Target, a bacterial acyl carrier protein: MEIPDLEAHVKQILTTRLGMADAEITPDSRLVDDLGMDSLDAVELAIATERQFGLSISDEQVAKLVTVGDIMKLVQHLTEEGRGPA

Starting binder, a nanobody numbered sequentially along its chain: QVQLVESGGGLAQAGGSLRLSCAASGRTENIIAVAWFRQPPGKEREFVAAGYVNRDRTYYADSVKGRFTISRDNAKNTVYLQMNSLKPEDTAVYYCAAFERIDPYPLGFKKYWGQGTQVTVSS

This is the structural model for those sequences.
């Protein structure tokens, strides 16, 4: 099961909260090497994701992210587990 | 390990103010951000405010913007939440969270939670 427009929601977090350029973001974009993300950005991503989707993201889950596509997969996975009035 | 202790909660009347404190102890040198969350009665925990250690950036939930202010005293390892113009819907257990950068992962962090402090706002 998937959230409609998941890619659009993730890109919105990356552009709006983290200030990343929209034109450079694809599912294959590497968070560190291509987008320049650091640990502060990772914390902001976790906060924004919890706020936007009502999800709880573990430290281990965030640490293993490599690409934008990995964020999308993580959100989809957590949404399927935590589906409810969040 | 990092330990967080919230204080300053209690009973307030609508329109009143409270100041919450979050004192951090232990290995705090790699803390990169601190945030406040709250859990209203019968509801999921929700974001309130966040501040970053090495950046002059703060974020607030829309429901508290203009009323709540997060601040820090680095010398005391303490983060504050000044809550003004309190409303009954601000009633919740308030939790402090700290985010510690962990090596070797460039995106790695560890999250620590305090025990929570109850805030009750009566009409």
């Amino acid at each position: 099961m998937e959230i409609p427009d998941l890619e659009a929601h993730v890109k919105q977090i990356l552009t709006t909260r983290l200030g990343m350029a929209d034109a450079e973001i694809t599912p294959d974009s590497r968070l560190v090497d291509d987008l320049g993300m650091d640990s502060l950005d990772a914390v902001e991503l976790a906060i924004a994701t919890e706020r936007q989707f009502g999800l709880s993201i573990s430290d281990e889950q965030v640490a293993k992210l490599v690409t934008v596509g990995d964020i999308m997969k993580l959100v989809q996975h957590l949404t399927e587990e935590g589906r409810g009035p969040a | 390990q990092v330990q967080l202790v919230e204080s300053g909660g209690g009973l307030a009347q609508a329109g009143g103010s409270l100041r919450l404190s979050c004192a951090a102890s232990g290995r705090t040198e790699n803390i990169i951000a601190v945030a406040w969350f709250r859990q209203p009665p019968g509801k999921e925990r929700e974001f309130v405010a966040a501040g970053y250690v090495n950046r002059d950036r703060t974020y607030y939930a829309d429901s508290v913007k203009g009323r709540f202010t997060i601040s820090r005293d680095n010398a005391k390892n303490t983060v504050y939440l000044q809550m003004n113009s309190l409303k009954p819907e601000d009633t919740a257990v308030y939790y402090c969270a700290a985010f510690e950068r962990i090596d070797p992962y460039p995106l790695g962090f560890k999250k620590y939670w305090g025990q929570g402090t109850q805030v009750t706002v009566s009409s």

The site is mostly helical. The target's Leu40, Ala42, Val43, Ile47 and Val62 offer nonpolar surface, bordered by acidic Asp38, Asp41, Glu44, Glu50 and Asp59 and basic Arg17 and Arg51. All structures and binding effects here are model predictions, and experiments might show otherwise. Each mutant is built on the template, the best design so far.

## Mutant 1

Is my colleague right that Arg55 to Gly, Phe99 to Val, Pro106 to Ser and Lys111 to Gln should together weaken binding?

Prediction: Yes, greatly, and no reliable pose emerges. In the template, CDR2's Arg55 pairs with target Asp38 and Asp41. In CDR3, Phe99 covers target Val43 and Ile47, Pro106 rests on target Val32, and Lys111 pairs with target Glu50. Losing salt bridges and nonpolar bulk together may be too costly.

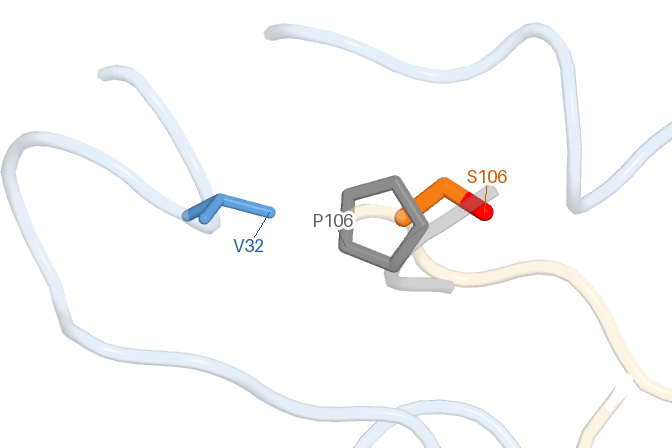
Pro106 to Ser near target Val32, with the old side chain gray, the new one orange and the target's residues blue. Dashes in these pictures mark polar contacts in a single prediction; the text follows the consensus of the predictions, so the two can differ.

## Mutant 2

Can you tell me whether Gly108 to Asp with Lys110 to Asn is expected to improve or worsen binding?

Prediction: It worsens binding, leaving the pose uncertain. These CDR3 positions only graze target Ser39 and Asp59, respectively, so lost contacts explain little. Making the loop more negative may suit this acidic surface poorly.

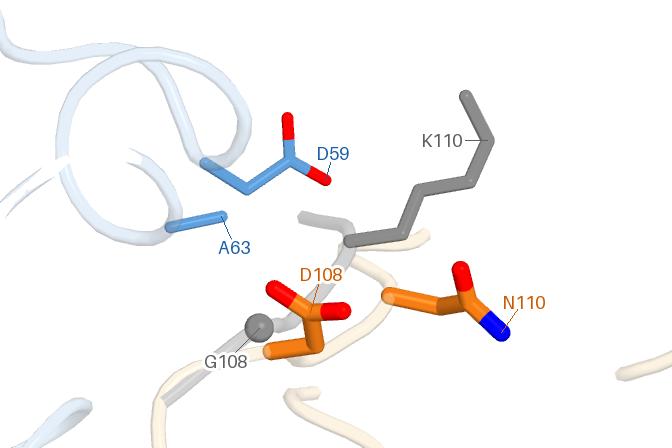
Gly108 to Asp and Lys110 to Asn, with target Asp59 and Ala63.

## Mutant 3

Does predicted affinity rise or fall with Ile32 to Tyr, Tyr52 to Arg, Arg101 to Gly and Phe109 to Arg?

Prediction: It falls sharply, with no dependable pose. CDR1's Ile32 and CDR2's Tyr52 normally flank target Leu40, while in CDR3 Arg101 meets target Ser39 and Phe109 covers target Ala42, Val43, Ala46 and Val62. Arginine on that nonpolar patch is one plausible cause, since burying a charge is expensive.

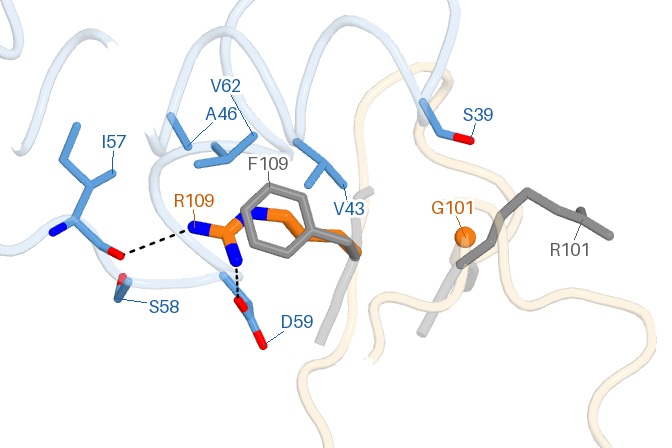
Phe109 to Arg and Arg101 to Gly, with target Ser39, Val43, Ala46 and Val62.

## Mutant 4

Can Tyr105 to Gly be regarded as beneficial for modelled engagement?

Prediction: No, it is detrimental here, and the pose becomes uncertain. This CDR3 tyrosine has no consistent hold on the target, so contacts do not explain the loss. Glycine may loosen this version of the loop.

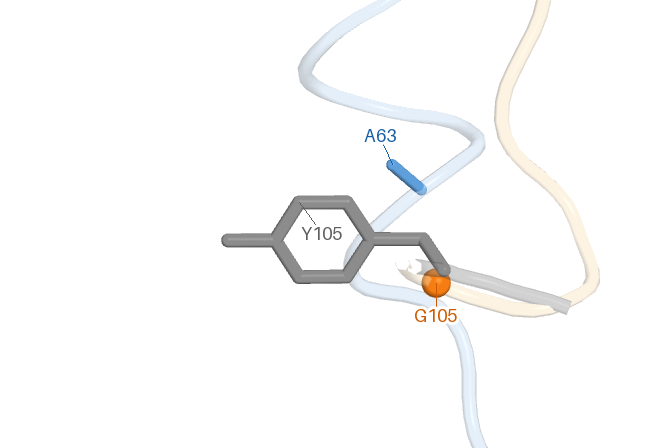
Tyr105 to Gly, with target Ala63.

## Mutant 5

How would Arg55 to Thr, Phe99 to Tyr, Gly108 to Val and Phe109 to Ile change predicted engagement?

Prediction: They strengthen it, and this becomes the template. Tyr99 keeps the ring against target Val43 and Ile47, and its hydroxyl adds a hydrogen bond to target Glu50. Ile109 gives up target Ala46 but retains the rest of that patch. Neither Thr55 nor Val108 makes a lasting contact, so the old Arg55 salt bridges appear dispensable here. The new hydrogen bond may help, though no mutation is tested alone.

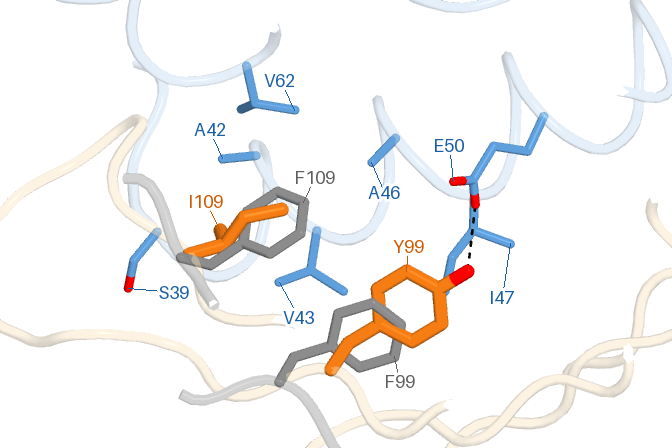
Phe109 to Ile and Phe99 to Tyr, with target Ala42, Val43, Ile47, Glu50 and Val62.

## Mutant 6

My colleague expects poorer binding from Ile32 to Ser, Tyr52 to Arg, Ile109 to Val and Lys110 to Gly. Do you agree?

Prediction: Yes, much poorer, with no credible pose. In the template, Ile32 covers target Leu40 and Val43, Tyr52 lies against target Glu44 and Ile47, and Lys110 skims target Asp59. Shrinking binder positions 32 and 109 while replacing the ring at 52 probably leaves the target helix poorly covered.

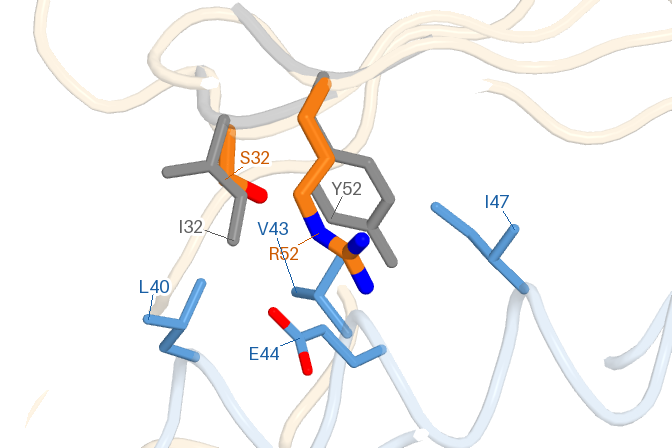
Tyr52 to Arg and Ile32 to Ser laid onto the template's pose, with target Leu40, Val43, Glu44 and Ile47.

## Mutant 7

Should Tyr52 to Asp, Tyr99 to Lys, Tyr105 to Phe and Ile109 to Thr improve or worsen modelled binding?

Prediction: They worsen it greatly, and the pose is unresolved. Tyr105 only brushes target Ser39, but both rings at 52 and 99 lie on target Ile47 and are replaced by charges. Asp52 may also repel target Glu44, and Thr109 brings a hydroxyl to a nonpolar patch.

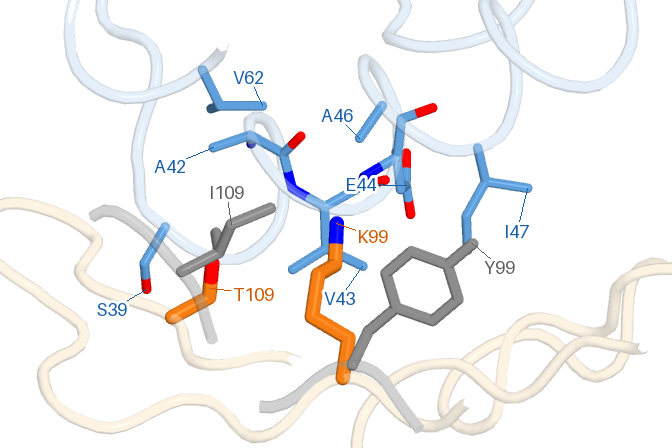
Tyr99 to Lys and Ile109 to Thr laid onto the template's pose, with target Ala42, Val43, Ile47 and Val62.

## Mutant 8

Is affinity expected to be gained or lost with Tyr52 to Lys, Tyr59 to Gly, Tyr99 to Leu and Pro106 to Val?

Prediction: Much is lost, and no trustworthy pose remains. The template's tyrosines converge on target Ile47, with CDR2's Tyr59 also reaching target Arg17 and Arg51, while Pro106 meets target Val32 and Asp38. Removing the rings probably exposes Ile47, and leucine cannot hydrogen-bond to target Glu50 through its side chain.

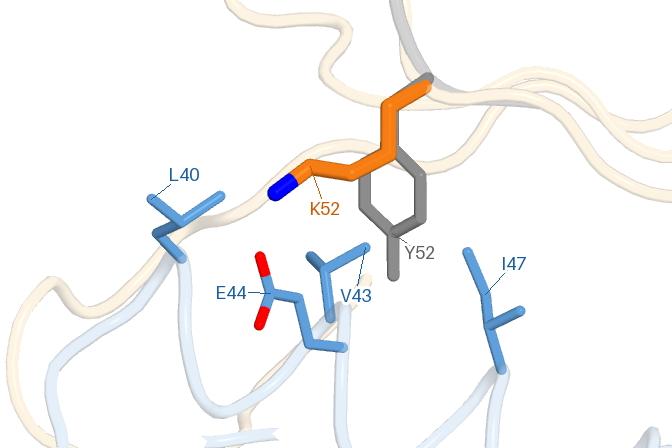
Tyr52 to Lys laid onto the template's pose, with target Leu40, Val43, Glu44 and Ile47.

## Mutant 9

On the present template, does Tyr105 to Gly count as beneficial for predicted engagement?

Prediction: Yes, and it is carried forward. Either residue just grazes target Ser39. Binder Ile32 loses target Leu40, and binder Arg57 loses its hydrogen bond to the backbone of target Arg17, so contacts do not explain the gain. Since the same mutation hurts in mutant 4, its effect seems to depend on the surrounding sequence, perhaps through loop shape.

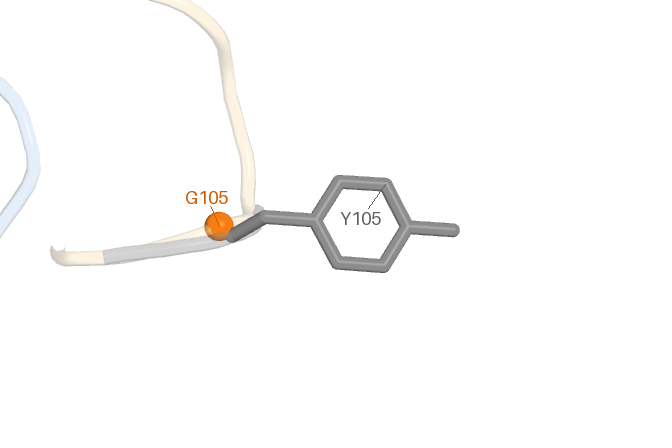
Tyr105 to Gly, with no target residue close enough to be drawn.

## Mutant 10

What does Pro106 to Leu do to computed engagement?

Prediction: It leaves it about the same, and the template keeps proline. Leucine gives up packing on target Val32 and Asp38 and the backbone hydrogen bond with target Ser39. Meanwhile, binder Asp103 makes a backbone hydrogen bond to Ser39 and binder Ile32 regains target Leu40, which may compensate.

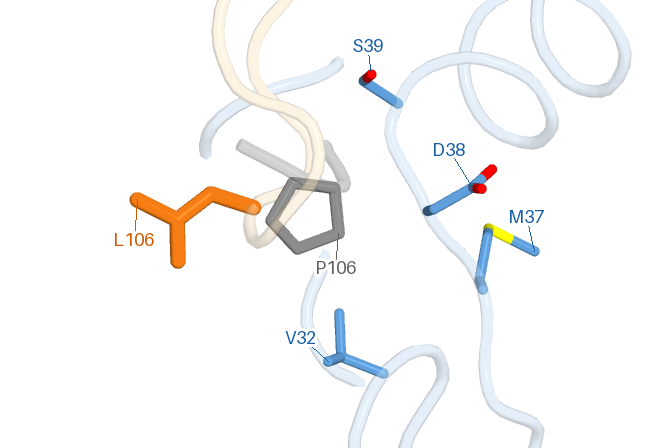
Pro106 to Leu, with target Val32, Met37, Asp38 and Ser39.

## Mutant 11

Would Tyr99 to Val, Ile102 to Arg, Ile109 to Ser and Lys110 to Phe weaken predicted binding, as my colleague thinks?

Prediction: Yes, severely, with no convincing pose. CDR3's Ile102 is marginal, but Tyr99 and Ile109 both cover target Val43, and their smaller replacements probably leave gaps. Phenylalanine also cannot keep the salt bridge that Lys110 now makes with target Asp59.

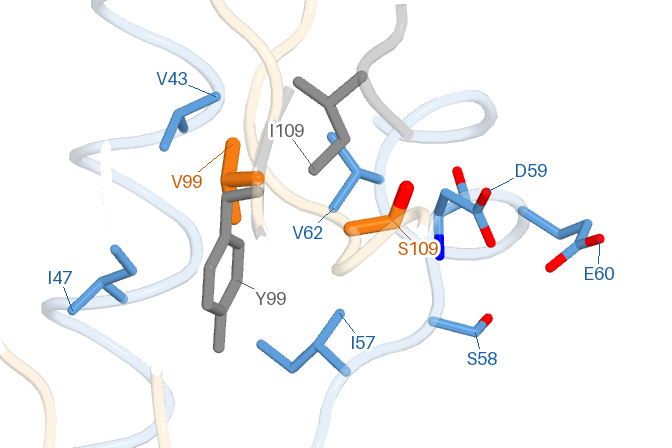
Ile109 to Ser and Tyr99 to Val laid onto the template's pose, with target Val43, Ile47, Asp59 and Val62.

## Mutant 12

Can you say whether Ile32 to Val with Tyr59 to His should improve or worsen modelled binding?

Prediction: The pair improves it and joins the template. Binder Val32 reaches target Leu40 as well as Val43, where isoleucine reaches only Val43. His59 trades packing on target Arg17 and Arg51 for target Ile47, while binder Ile109 loses target Ala42. The smaller side chains may sit closer to the helix, but their contributions cannot be separated.

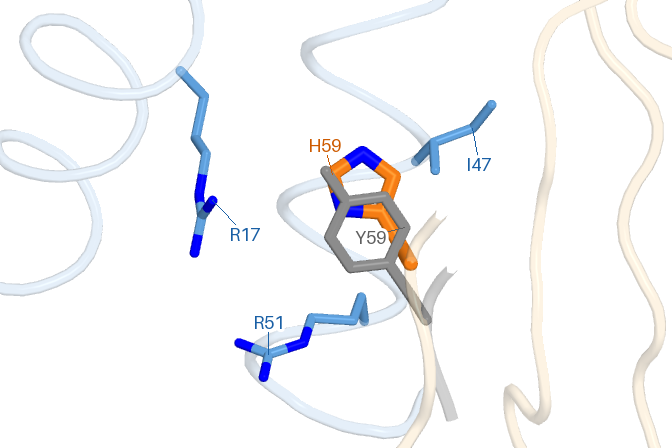
Tyr59 to His, with target Arg17, Ile47 and Arg51.

## Mutant 13

Do Thr55 to Arg, Ile102 to Ser, Pro106 to Arg and Leu107 to Phe gain or lose predicted affinity?

Prediction: They gain affinity, and all are kept. In CDR3, Leu107 touches target Val32, Met37 and Leu65, whereas Phe107 fills a broader pocket of target Leu31, Met37, Asp41, Ala42, Leu45, Val62 and Leu65. The restored Arg55 pairs with target Glu44, despite the like charge of target Arg17 nearby. Arg106 loses proline's packing but keeps the backbone bond with target Ser39, which Ser102 only brushes. Binder Lys110 loses its salt bridge. Pocket filling and the new charge pair are plausible contributors, though neither is isolated.

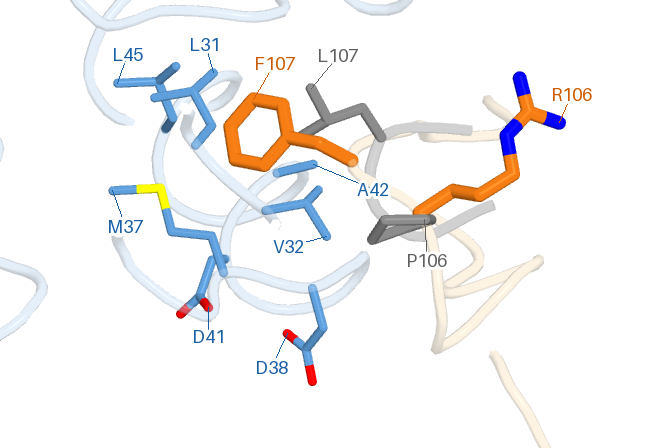
Leu107 to Phe and Pro106 to Arg, with target Leu31, Val32, Met37, Ala42 and Leu45.

## Mutant 14

Can Tyr99 to Arg, Arg101 to Ile, Asp103 to Tyr and Phe107 to Trp be considered beneficial for modelled engagement?

Prediction: No, they are highly detrimental, and the pose is in doubt. They remove the ring over target Val43 and Ile47 and Arg101's salt bridge with target Asp38, and alter the residue at 103 that bonds to target Ser39. Tryptophan may also be too large for the pocket.

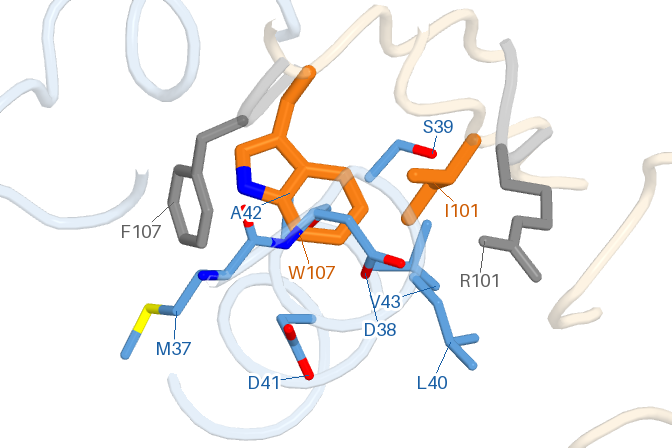
Phe107 to Trp and Arg101 to Ile laid onto the template's pose, with target Met37, Asp38, Ser39 and Ala42.

## Mutant 15

How would Val32 to His with Phe107 to Leu alter predicted engagement?

Prediction: It weakens greatly. Binder His32 still meets target Leu40 and Val43, but Leu107 misses target Asp41, Leu45, Val62 and Leu65. Backbone hydrogen bonds from binder Phe47 to target Gly54 and binder Lys111 to target Asp59 also disappear. An underfilled pocket may be responsible, although leucine serves in earlier templates and polar histidine could share the blame.

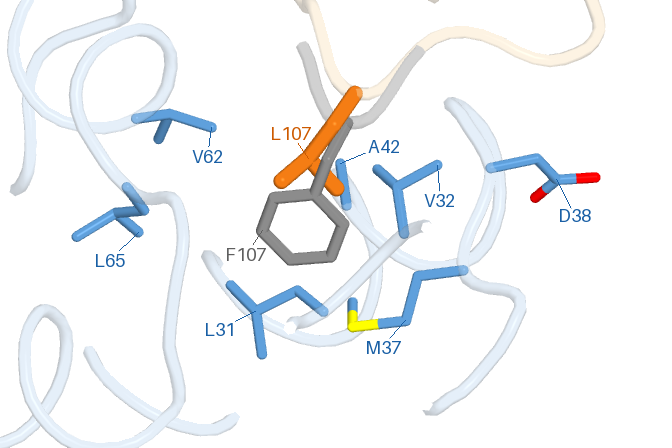
Phe107 to Leu, with target Leu31, Val32, Met37, Ala42, Val62 and Leu65.

## Mutant 16

Is my colleague correct to expect poorer binding from Tyr52 to Lys with Arg57 to Leu?

Prediction: Yes, far poorer, with no reliable pose. CDR2's Arg57 sits near target Arg17, so leucine might relieve repulsion. Any such benefit seems outweighed, possibly by losing Tyr52's ring against target Glu44 and Ile47.

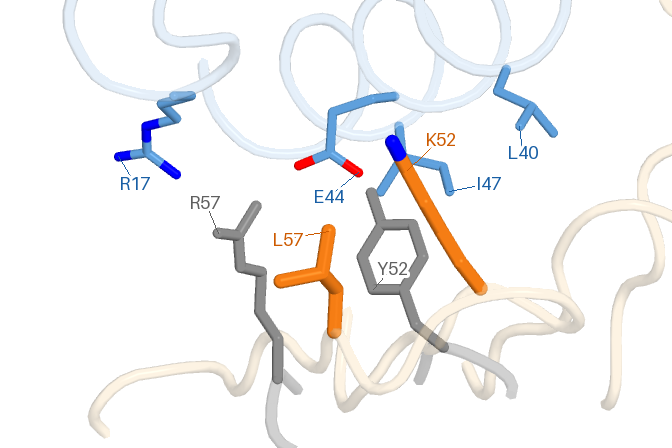
Tyr52 to Lys and Arg57 to Leu laid onto the template's pose, with target Arg17, Leu40, Glu44 and Ile47.

## What the predictions favor

Mutant 13 is the best overall, with a confidently modelled interface and far better predicted binding than the start: QVQLVESGGGLAQAGGSLRLSCAASGRTENIVAVAWFRQPPGKEREFVAAGYVNRDRTHYADSVKGRFTISRDNAKNTVYLQMNSLKPEDTAVYYCAAYERSDPGRFVIKKYWGQGTQVTVSS

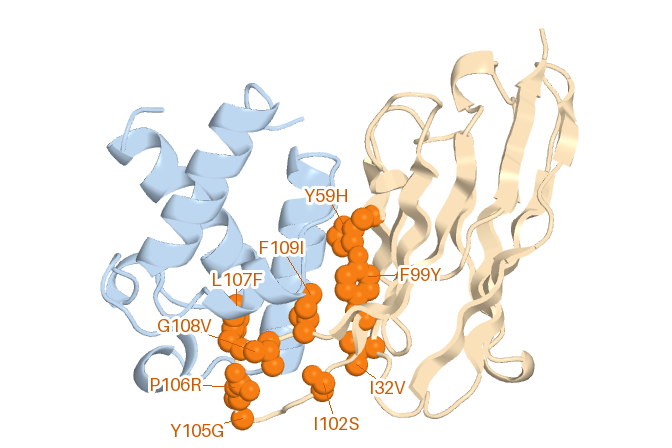
The final complex, with the target pale blue, the binder pale orange and side chains that differ from the start as orange spheres.

The predictions favor nonpolar cover along the target helix: a compact valine at binder position 32 over Leu40 and Val43, and rings at 52, 59 and 99 around Ile47, with Tyr99 also bonding to Glu50. In CDR3, they favor phenylalanine at 107 in the pocket by target Met37 and Leu45, and isoleucine at 109 by target Val43 and Val62.

Around this core, binder Arg55, Arg101 and Lys111 pair with target Glu44, Asp38 and Glu50, respectively. Binder position 106 tolerates varied side chains, while glycine at 105 depends on context.

The predictions disfavor charges at binder position 52, loss of the ring at 99, and smaller or polar residues at 109. These warnings come from combined mutations, so they are less certain for any position alone.